Designing a nanobody against a DUF7674 protein

The surface this nanobody covers is mostly helical, with nonpolar side chains lying among arginines and acidic residues. It belongs to a DUF7674 domain-containing protein from Gemmatimonadota.

Target: MSSFLESTLLSSCPDLRESWQAHRRSFGPGEEPDDQMLLDAVRRHVLGLLAAGRAAEFSRFARALERLIGEADPILYDLLREGLLRPLARDVREAGVEPSCVAPYLGARTSLAWPKEP

Starting nanobody: QVQLVESGGGLVQAGGSLRLSCAASGRTSILKILGWFRQAPGKERESVAAIKTGDGSTHYADSVKGRFTISRDNSKNTVYLQMNSLKPEDTAVYYCAASLSPDYIDAFWMHYWGQGTQVTVSS

Predicted structure:
Amino acid sequence: MSSFLESTLLSSCPDLRESWQAHRRSFGPGEEPDDQMLLDAVRRHVLGLLAAGRAAEFSRFARALERLIGEADPILYDLLREGLLRPLARDVREAGVEPSCVAPYLGARTSLAWPKEP
Amino acid sequence: QVQLVESGGGLVQAGGSLRLSCAASGRTSILKILGWFRQAPGKERESVAAIKTGDGSTHYADSVKGRFTISRDNSKNTVYLQMNSLKPEDTAVYYCAASLSPDYIDAFWMHYWGQGTQVTVSS
């Protein structure tokens, strides 16, 4: 697992940090979660924020995501787009979250990477 | 947002049956997974059964397969756990839980939890 990816995302989602660390400890040796599971945990958390209308917390995540996308090499960029943005956009739509709860908080690079059609 | 309330727990003899109910209220149309979990004293909370609201597919822990059945009443936003051939090992607090995403069914991924109902199986 990339420590830069993990530390950046978890610092933007402090309420997730404790539960994620506890979840990581439930894995045995050689069974540690990969980057995709980290992204899924972040997506689960962020979806909960949006469903609850916790806009300030979503904005904090969105700023960290913008930094990650801007610093990403092609491999990390593809992981963020396909492993986080695409499934998050699907979940947001299916949960009935209005675009106005999401789009205004996304930075320019994140907005460009955000899927246009699911 | 979403509230989950369990009912139907109690004391039952080994070999007996119980039916647990979970009434969901609030914005229930956005729920993608409904499930039952249990926690025995001194043990970690474990998955028992889950149902995906999209296609109705079900999942069970190996320890309950063939004995427990999860089902859903769409008209009442209620999920049930029919528990047959109960064993003392089934003694636990049973929790209803729900997720906004269909991807994972274990406890870490659930967004909403009920308060739990006690099931005690005596020998």

Numbering runs sequentially along each chain and follows no antibody scheme. Every mutation is in the binder, and each variant is built on and compared with the current lead, the best design so far. All structures and effects on binding are computed rather than measured, so they may be mistaken.

1. D55, in CDR2, has no lasting contact with the target. How would you characterise the impact of D55->S on the bound state? Result: The modelled bound state is essentially unaltered. Serine finds no partner either, so the lost charge probably matters little. The starting design remains the current lead.

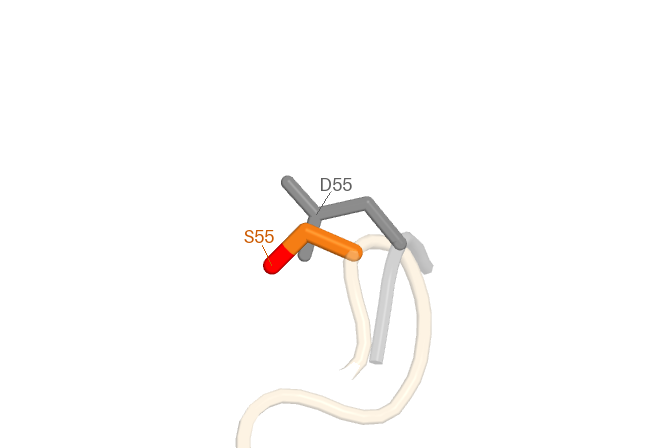
D55->S, with no target residue near enough to draw; close-ups show old side chains in gray, new ones in orange and target residues in blue. Each close-up shows one of several predicted models, with close polar atoms joined by dashes; some don't hold up in repeat predictions, and the text doesn't count them.

2. In CDR3, L100 rests against target L47, and S101 hydrogen-bonds to target R43 and D91. True or false: L100->N + S101->I would boost affinity? Result: False; predicted affinity falls sharply. No reliable pose emerges, and this variant alone cannot say which mutation is responsible.

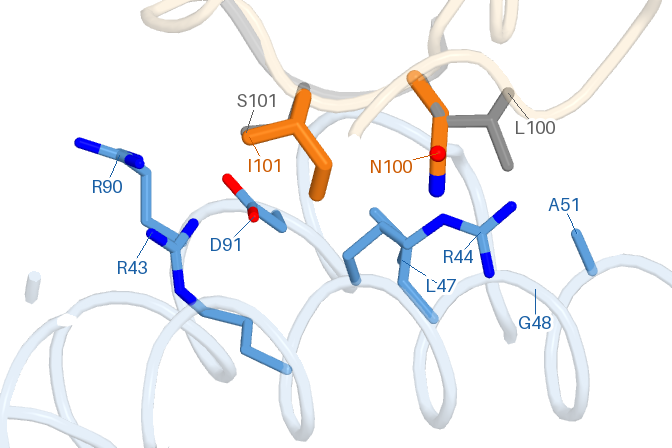
L100->N + S101->I, laid onto the earlier pose, with target residues including R43, L47 and D91.

3. F108, in CDR3, nestles among target S19, W20, H23 and A41, while its backbone hydrogen-bonds to target R44. If you tried F108->V, what would you anticipate? Result: A large decline in predicted binding. The nanobody cannot be placed with confidence, and valine is probably too small to fill the ring's space.

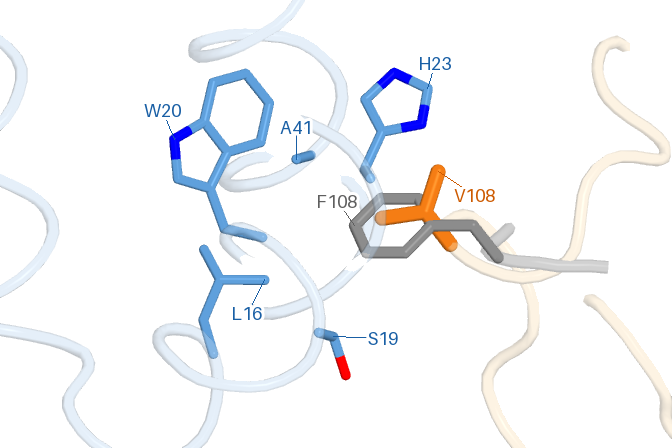
F108->V beside target L16, S19, W20, H23 and A41.

4. P102, in CDR3, only grazes target D91. Should the P102->S variant bind worse than the current lead? Result: No, it is predicted to bind better, and becomes the current lead. Serine makes no steady contact, but binder K32 gains a salt bridge to target E94, while binder D103 loses one to target R90. Removing proline's backbone constraint may let the loop settle differently.

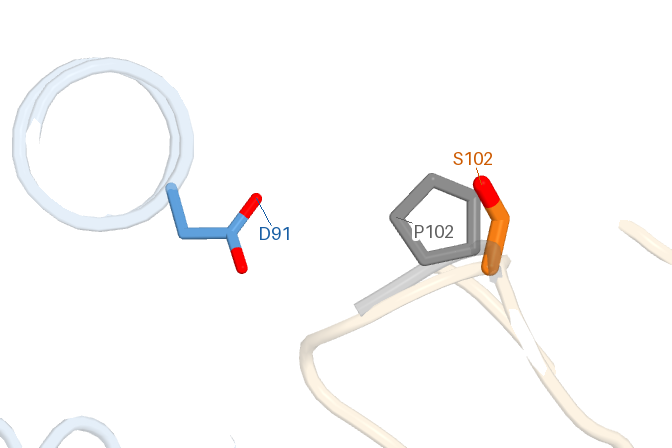
P102->S beside target D91.

5. Binder L100 leans on target L47. Does L100->S enhance binding? Result: No, it greatly reduces predicted binding. The pose becomes uncertain, presumably because a small polar group cannot replace the contact between leucines. Losing L100 could therefore also explain variant 2.

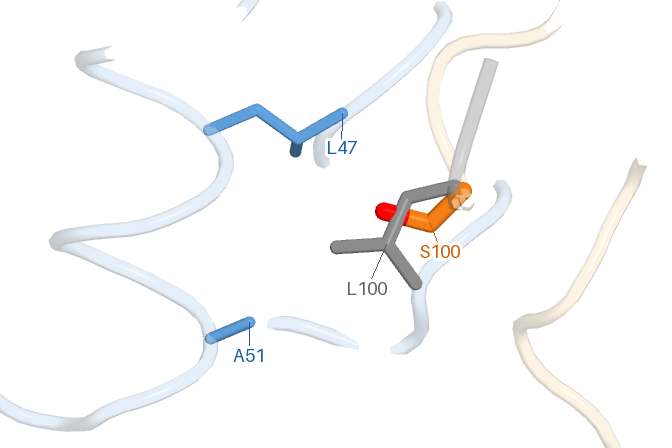
L100->S, laid onto the earlier pose, beside target L47 and A51.

6. Y104, in CDR3, lies against target D40 and hydrogen-bonds to it. What does Y104->N do to the bound state? Result: The modelled bound state is destabilised. Asparagine, probably too short, holds no steady contact. Binder K32 loses its bridge to target E94, and binder W109 leaves target M37. Binder D103 regains target R90 but also sits near the like charge of target D91.

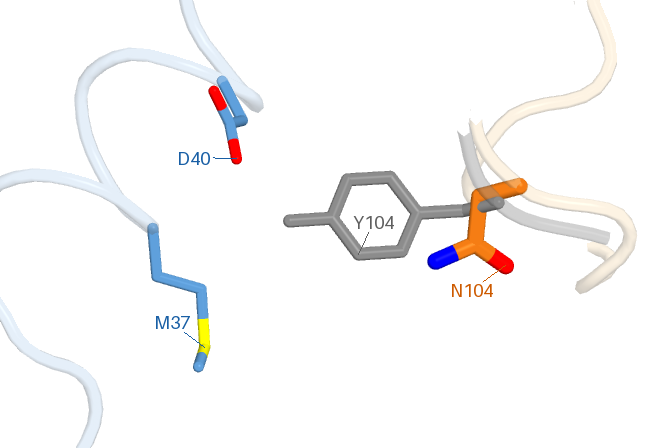
Y104->N beside target M37 and D40.

7. Consider Y104 again, with its hydrogen bond to the acidic target D40. True or false: Y104->R would raise affinity? Result: False; predicted affinity goes down. Arginine does lie against target D40 and form a salt bridge, and binder D103 regains target R90. Complementary charge apparently does not make up for the shape of the tyrosine ring.

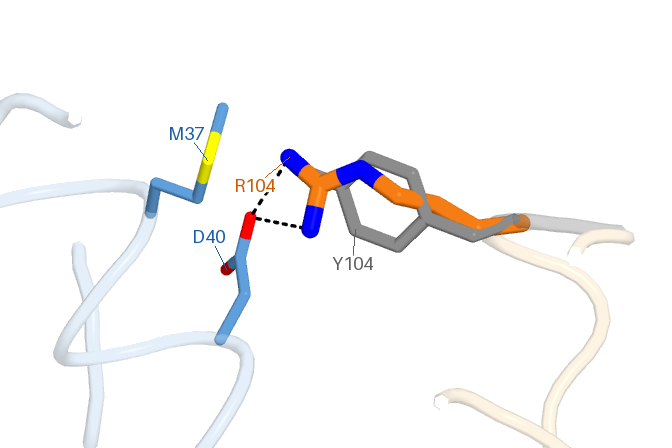
Y104->R beside target M37 and D40.

8. D103, in CDR3, forms a salt bridge with target R43. What outcome would you expect from D103->Q? Result: A steep decline in computed binding. There is no dependable pose to inspect, but neutral glutamine cannot form that bridge, which suggests that the charge pair helps anchor the loop.

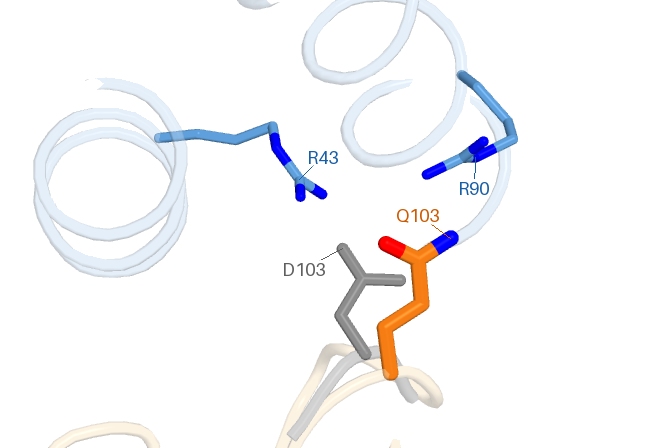
D103->Q, laid onto the earlier pose, beside target R43 and R90.

9. K52, in CDR2, has no steady partner, and binder S101 now only brushes target R43 and D91. Should K52->Y + S101->L bind worse than the current lead? Result: No, it is expected to bind far better, and both mutations are carried forward. Binder L101 fits against target R43, R44, L47 and D91, and binder K32 gains a salt bridge to target D91. Since the new tyrosine makes no lasting contact, leucine is the likelier contributor, though neither mutation is tested alone.

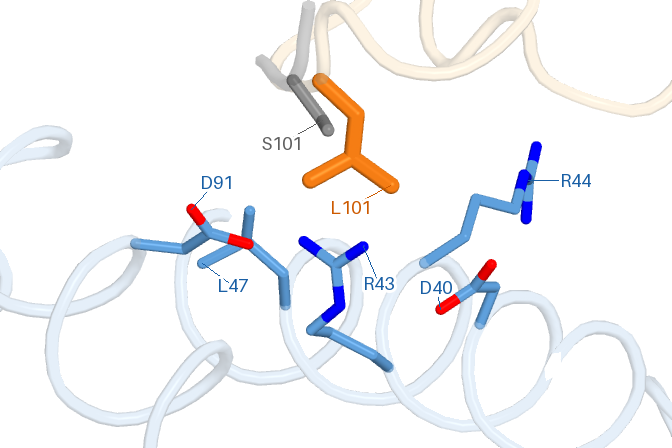
S101->L beside target D40, R43, R44, L47 and D91.

10. The ring of binder F108 now touches target L16 as well as S19, W20, H23 and A41. Does F108->H enhance binding? Result: No, predicted binding is much reduced. Histidine keeps the backbone bond to target R44 but trades those neighbours for target A22. Binder Y104 and W109 lose contact with target M37, and binder K32 loses its bridge to target D91. Taken with the valine variant, this suggests a pocket that needs both bulk and hydrophobicity.

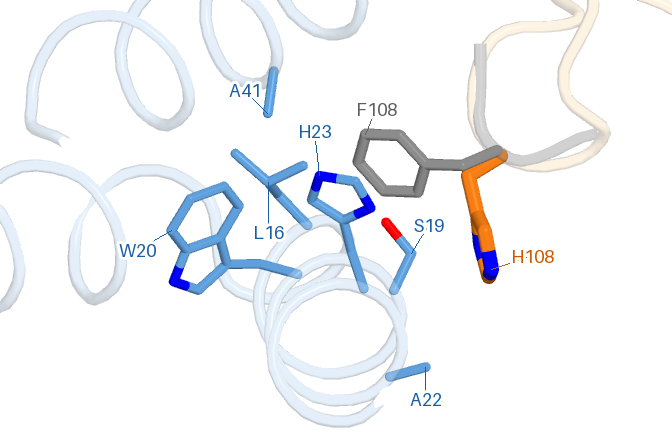
F108->H beside target L16, S19, W20, A22, H23 and A41.

11. Y112, in CDR3, makes only glancing contact with target A51. How would you describe the effect of Y112->L on the bound state? Result: It is predicted to be destabilised. Leucine has no steady contact, and the bridge from binder K32 to target D91 disappears. So faint an original contact hardly explains the loss; perhaps tyrosine supports the loop's shape.

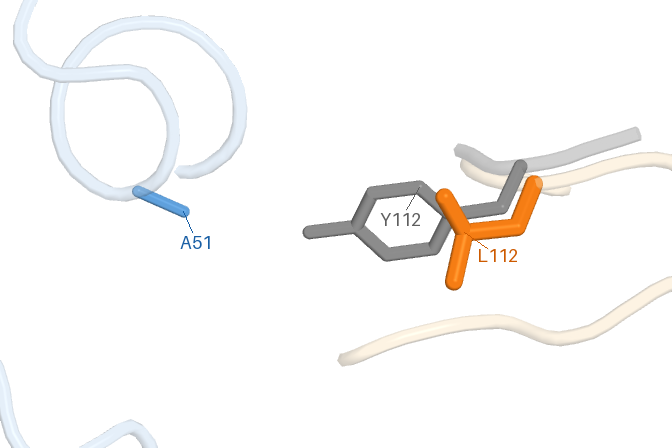
Y112->L beside target A51.

12. Binder L101 sits against target R43, R44, L47 and D91. True or false: L101->I would boost affinity? Result: True, predicted affinity goes up, and this variant becomes the current lead. Isoleucine keeps close contact only with target R44, so the contacts do not explain the gain. Its branching near the backbone may steady the loop.

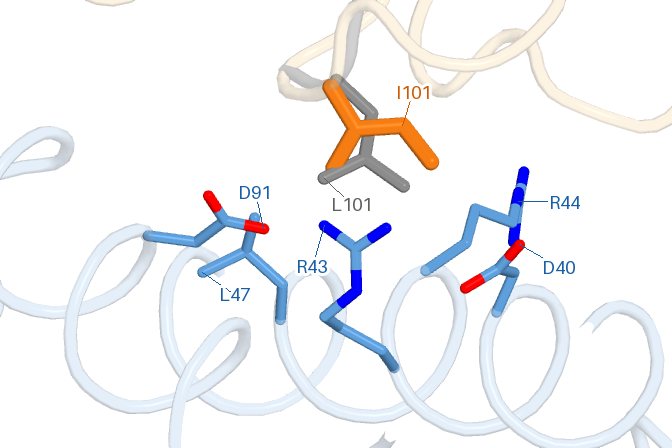
L101->I beside target D40, R43, R44, L47 and D91.

13. In CDR1, I30 touches target A95, and K32 forms a salt bridge with target E94. If you tried I30->M + K32->E, what would you anticipate? Result: A large decline in modelled binding. Methionine reaches target A51 and A95, while glutamate puts negative charge beside target E94. Repulsion is the plausible cause, although the mutations are not separated.

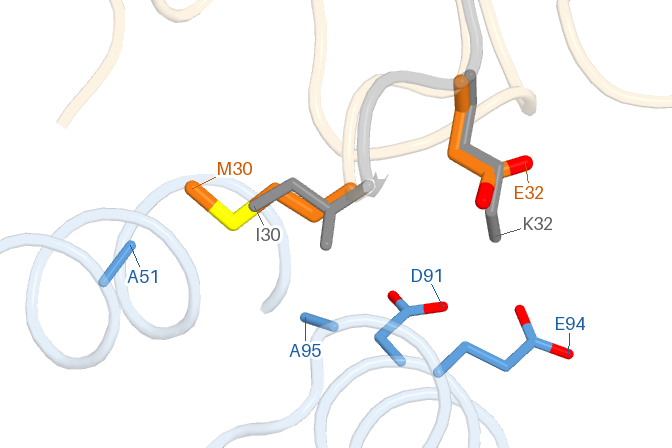
I30->M + K32->E beside target A51, D91, E94 and A95.

14. Binder I101 rests on target R44. Should I101->A bind worse than the current lead? Result: Yes, it is predicted to bind far worse. Alanine merely skims target D91, and binder D103 now lies near that same negative charge. A methyl group probably leaves too much space unfilled.

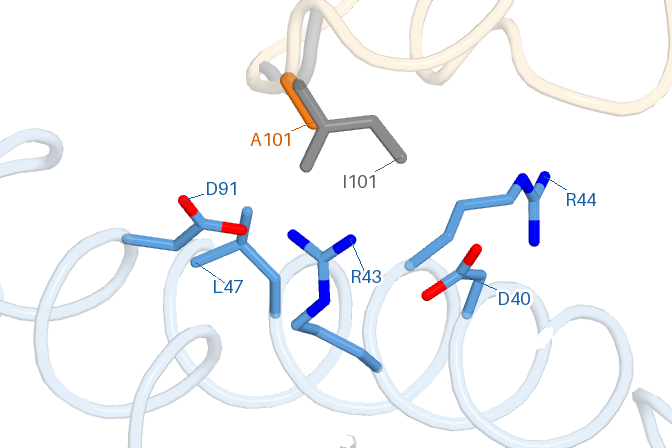
I101->A beside target D40, R43, R44, L47 and D91.

15. Binder I30 contacts target A95. Does I30->F enhance binding? Result: No, predicted binding is about the same, and the current lead stays. Phenylalanine touches target A95 and G96, and binder R27 gains a hydrogen bond to the latter's backbone. Extra contact here seems to add little.

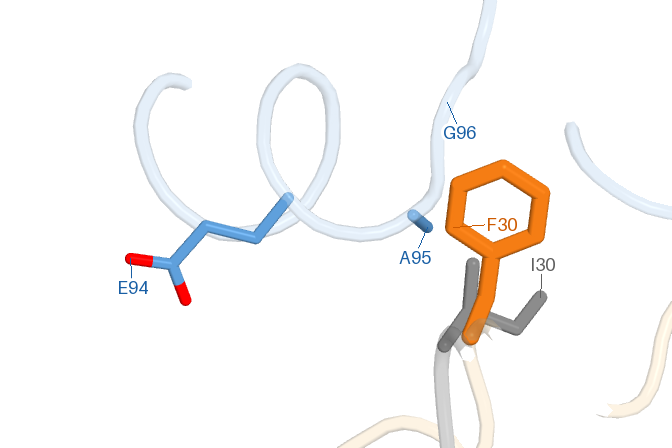
I30->F beside target E94, A95 and G96.

16. Return to binder I101, lying against target R44. What is the impact of I101->N on the bound state? Result: The computed bound state is strongly destabilised. Asparagine hydrogen-bonds to target D91, but that probably cannot repay the lost nonpolar contact and the cost of stripping water from an amide.

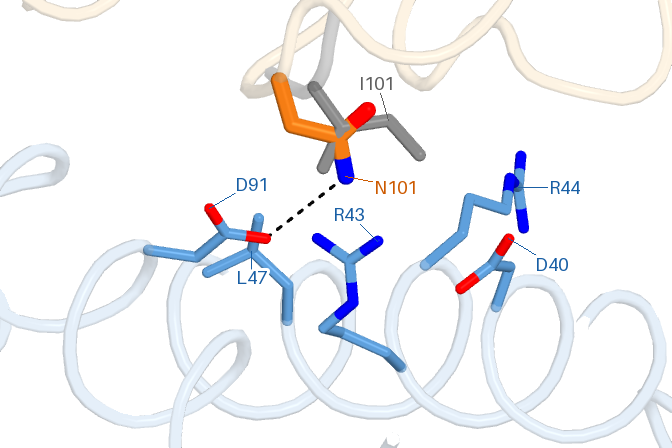
I101->N beside target D40, R43, R44, L47 and D91.

17. W109, in CDR3, spreads over target M37, D40, A41 and R44. True or false: W109->Y would increase affinity? Result: False; predicted affinity drops. Tyrosine keeps the other contacts but loses target M37, as does binder Y104. The broader tryptophan ring appears to cover this patch better.

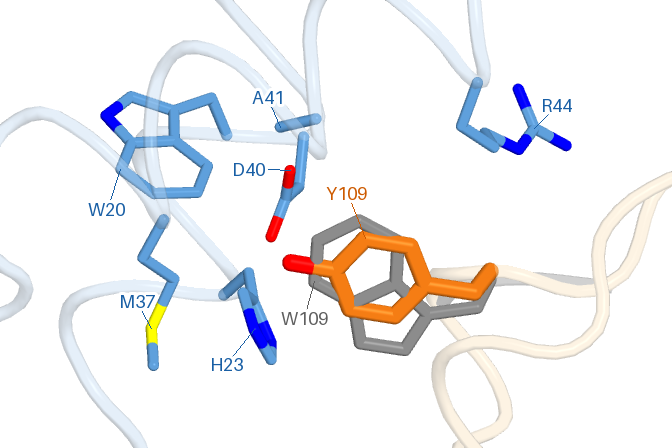
W109->Y beside target W20, H23, M37, D40, A41 and R44.

The best design overall is variant 12, carrying K52->Y + S101->I + P102->S. It is predicted to bind far better than the starting nanobody, and its interface is modelled with confidence.

Final nanobody: QVQLVESGGGLVQAGGSLRLSCAASGRTSILKILGWFRQAPGKERESVAAIYTGDGSTHYADSVKGRFTISRDNSKNTVYLQMNSLKPEDTAVYYCAASLISDYIDAFWMHYWGQGTQVTVSS

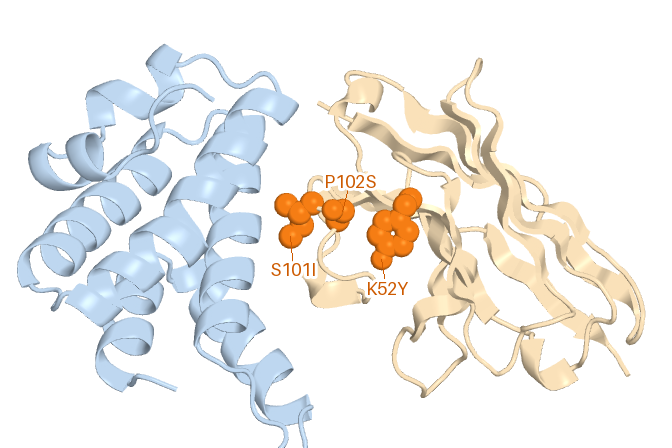
The final complex, with the target pale blue, the binder pale orange and side chains that differ from the start as orange spheres.

What, then, does this target want? The predictions favor a largely hydrophobic CDR3 gathered around target R44, which also hydrogen-bonds with the backbone of binder F108 and M110. They favor leucine at binder position 100 against target L47, and a bulky aliphatic side chain at 101, with isoleucine ahead of leucine. Among the binder's aromatics, they prefer F108 in the pocket by target W20, Y104 and W109 over target M37 and D40, and Y112 at the edge. Serine is preferred to proline at binder position 102.

The predictions also favor matched charges, with binder D103 facing target R43 and, less certainly, binder K32 facing target E94. Binder positions 55 and 30 tolerate serine and phenylalanine respectively, without clear gain. The changes to avoid are shrinking the hydrophobic anchors, making them polar, removing the charge at 103 and probably placing an acid at 32. A new hydrogen bond or salt bridge is no assurance of better predicted binding when it costs a well-fitting side chain.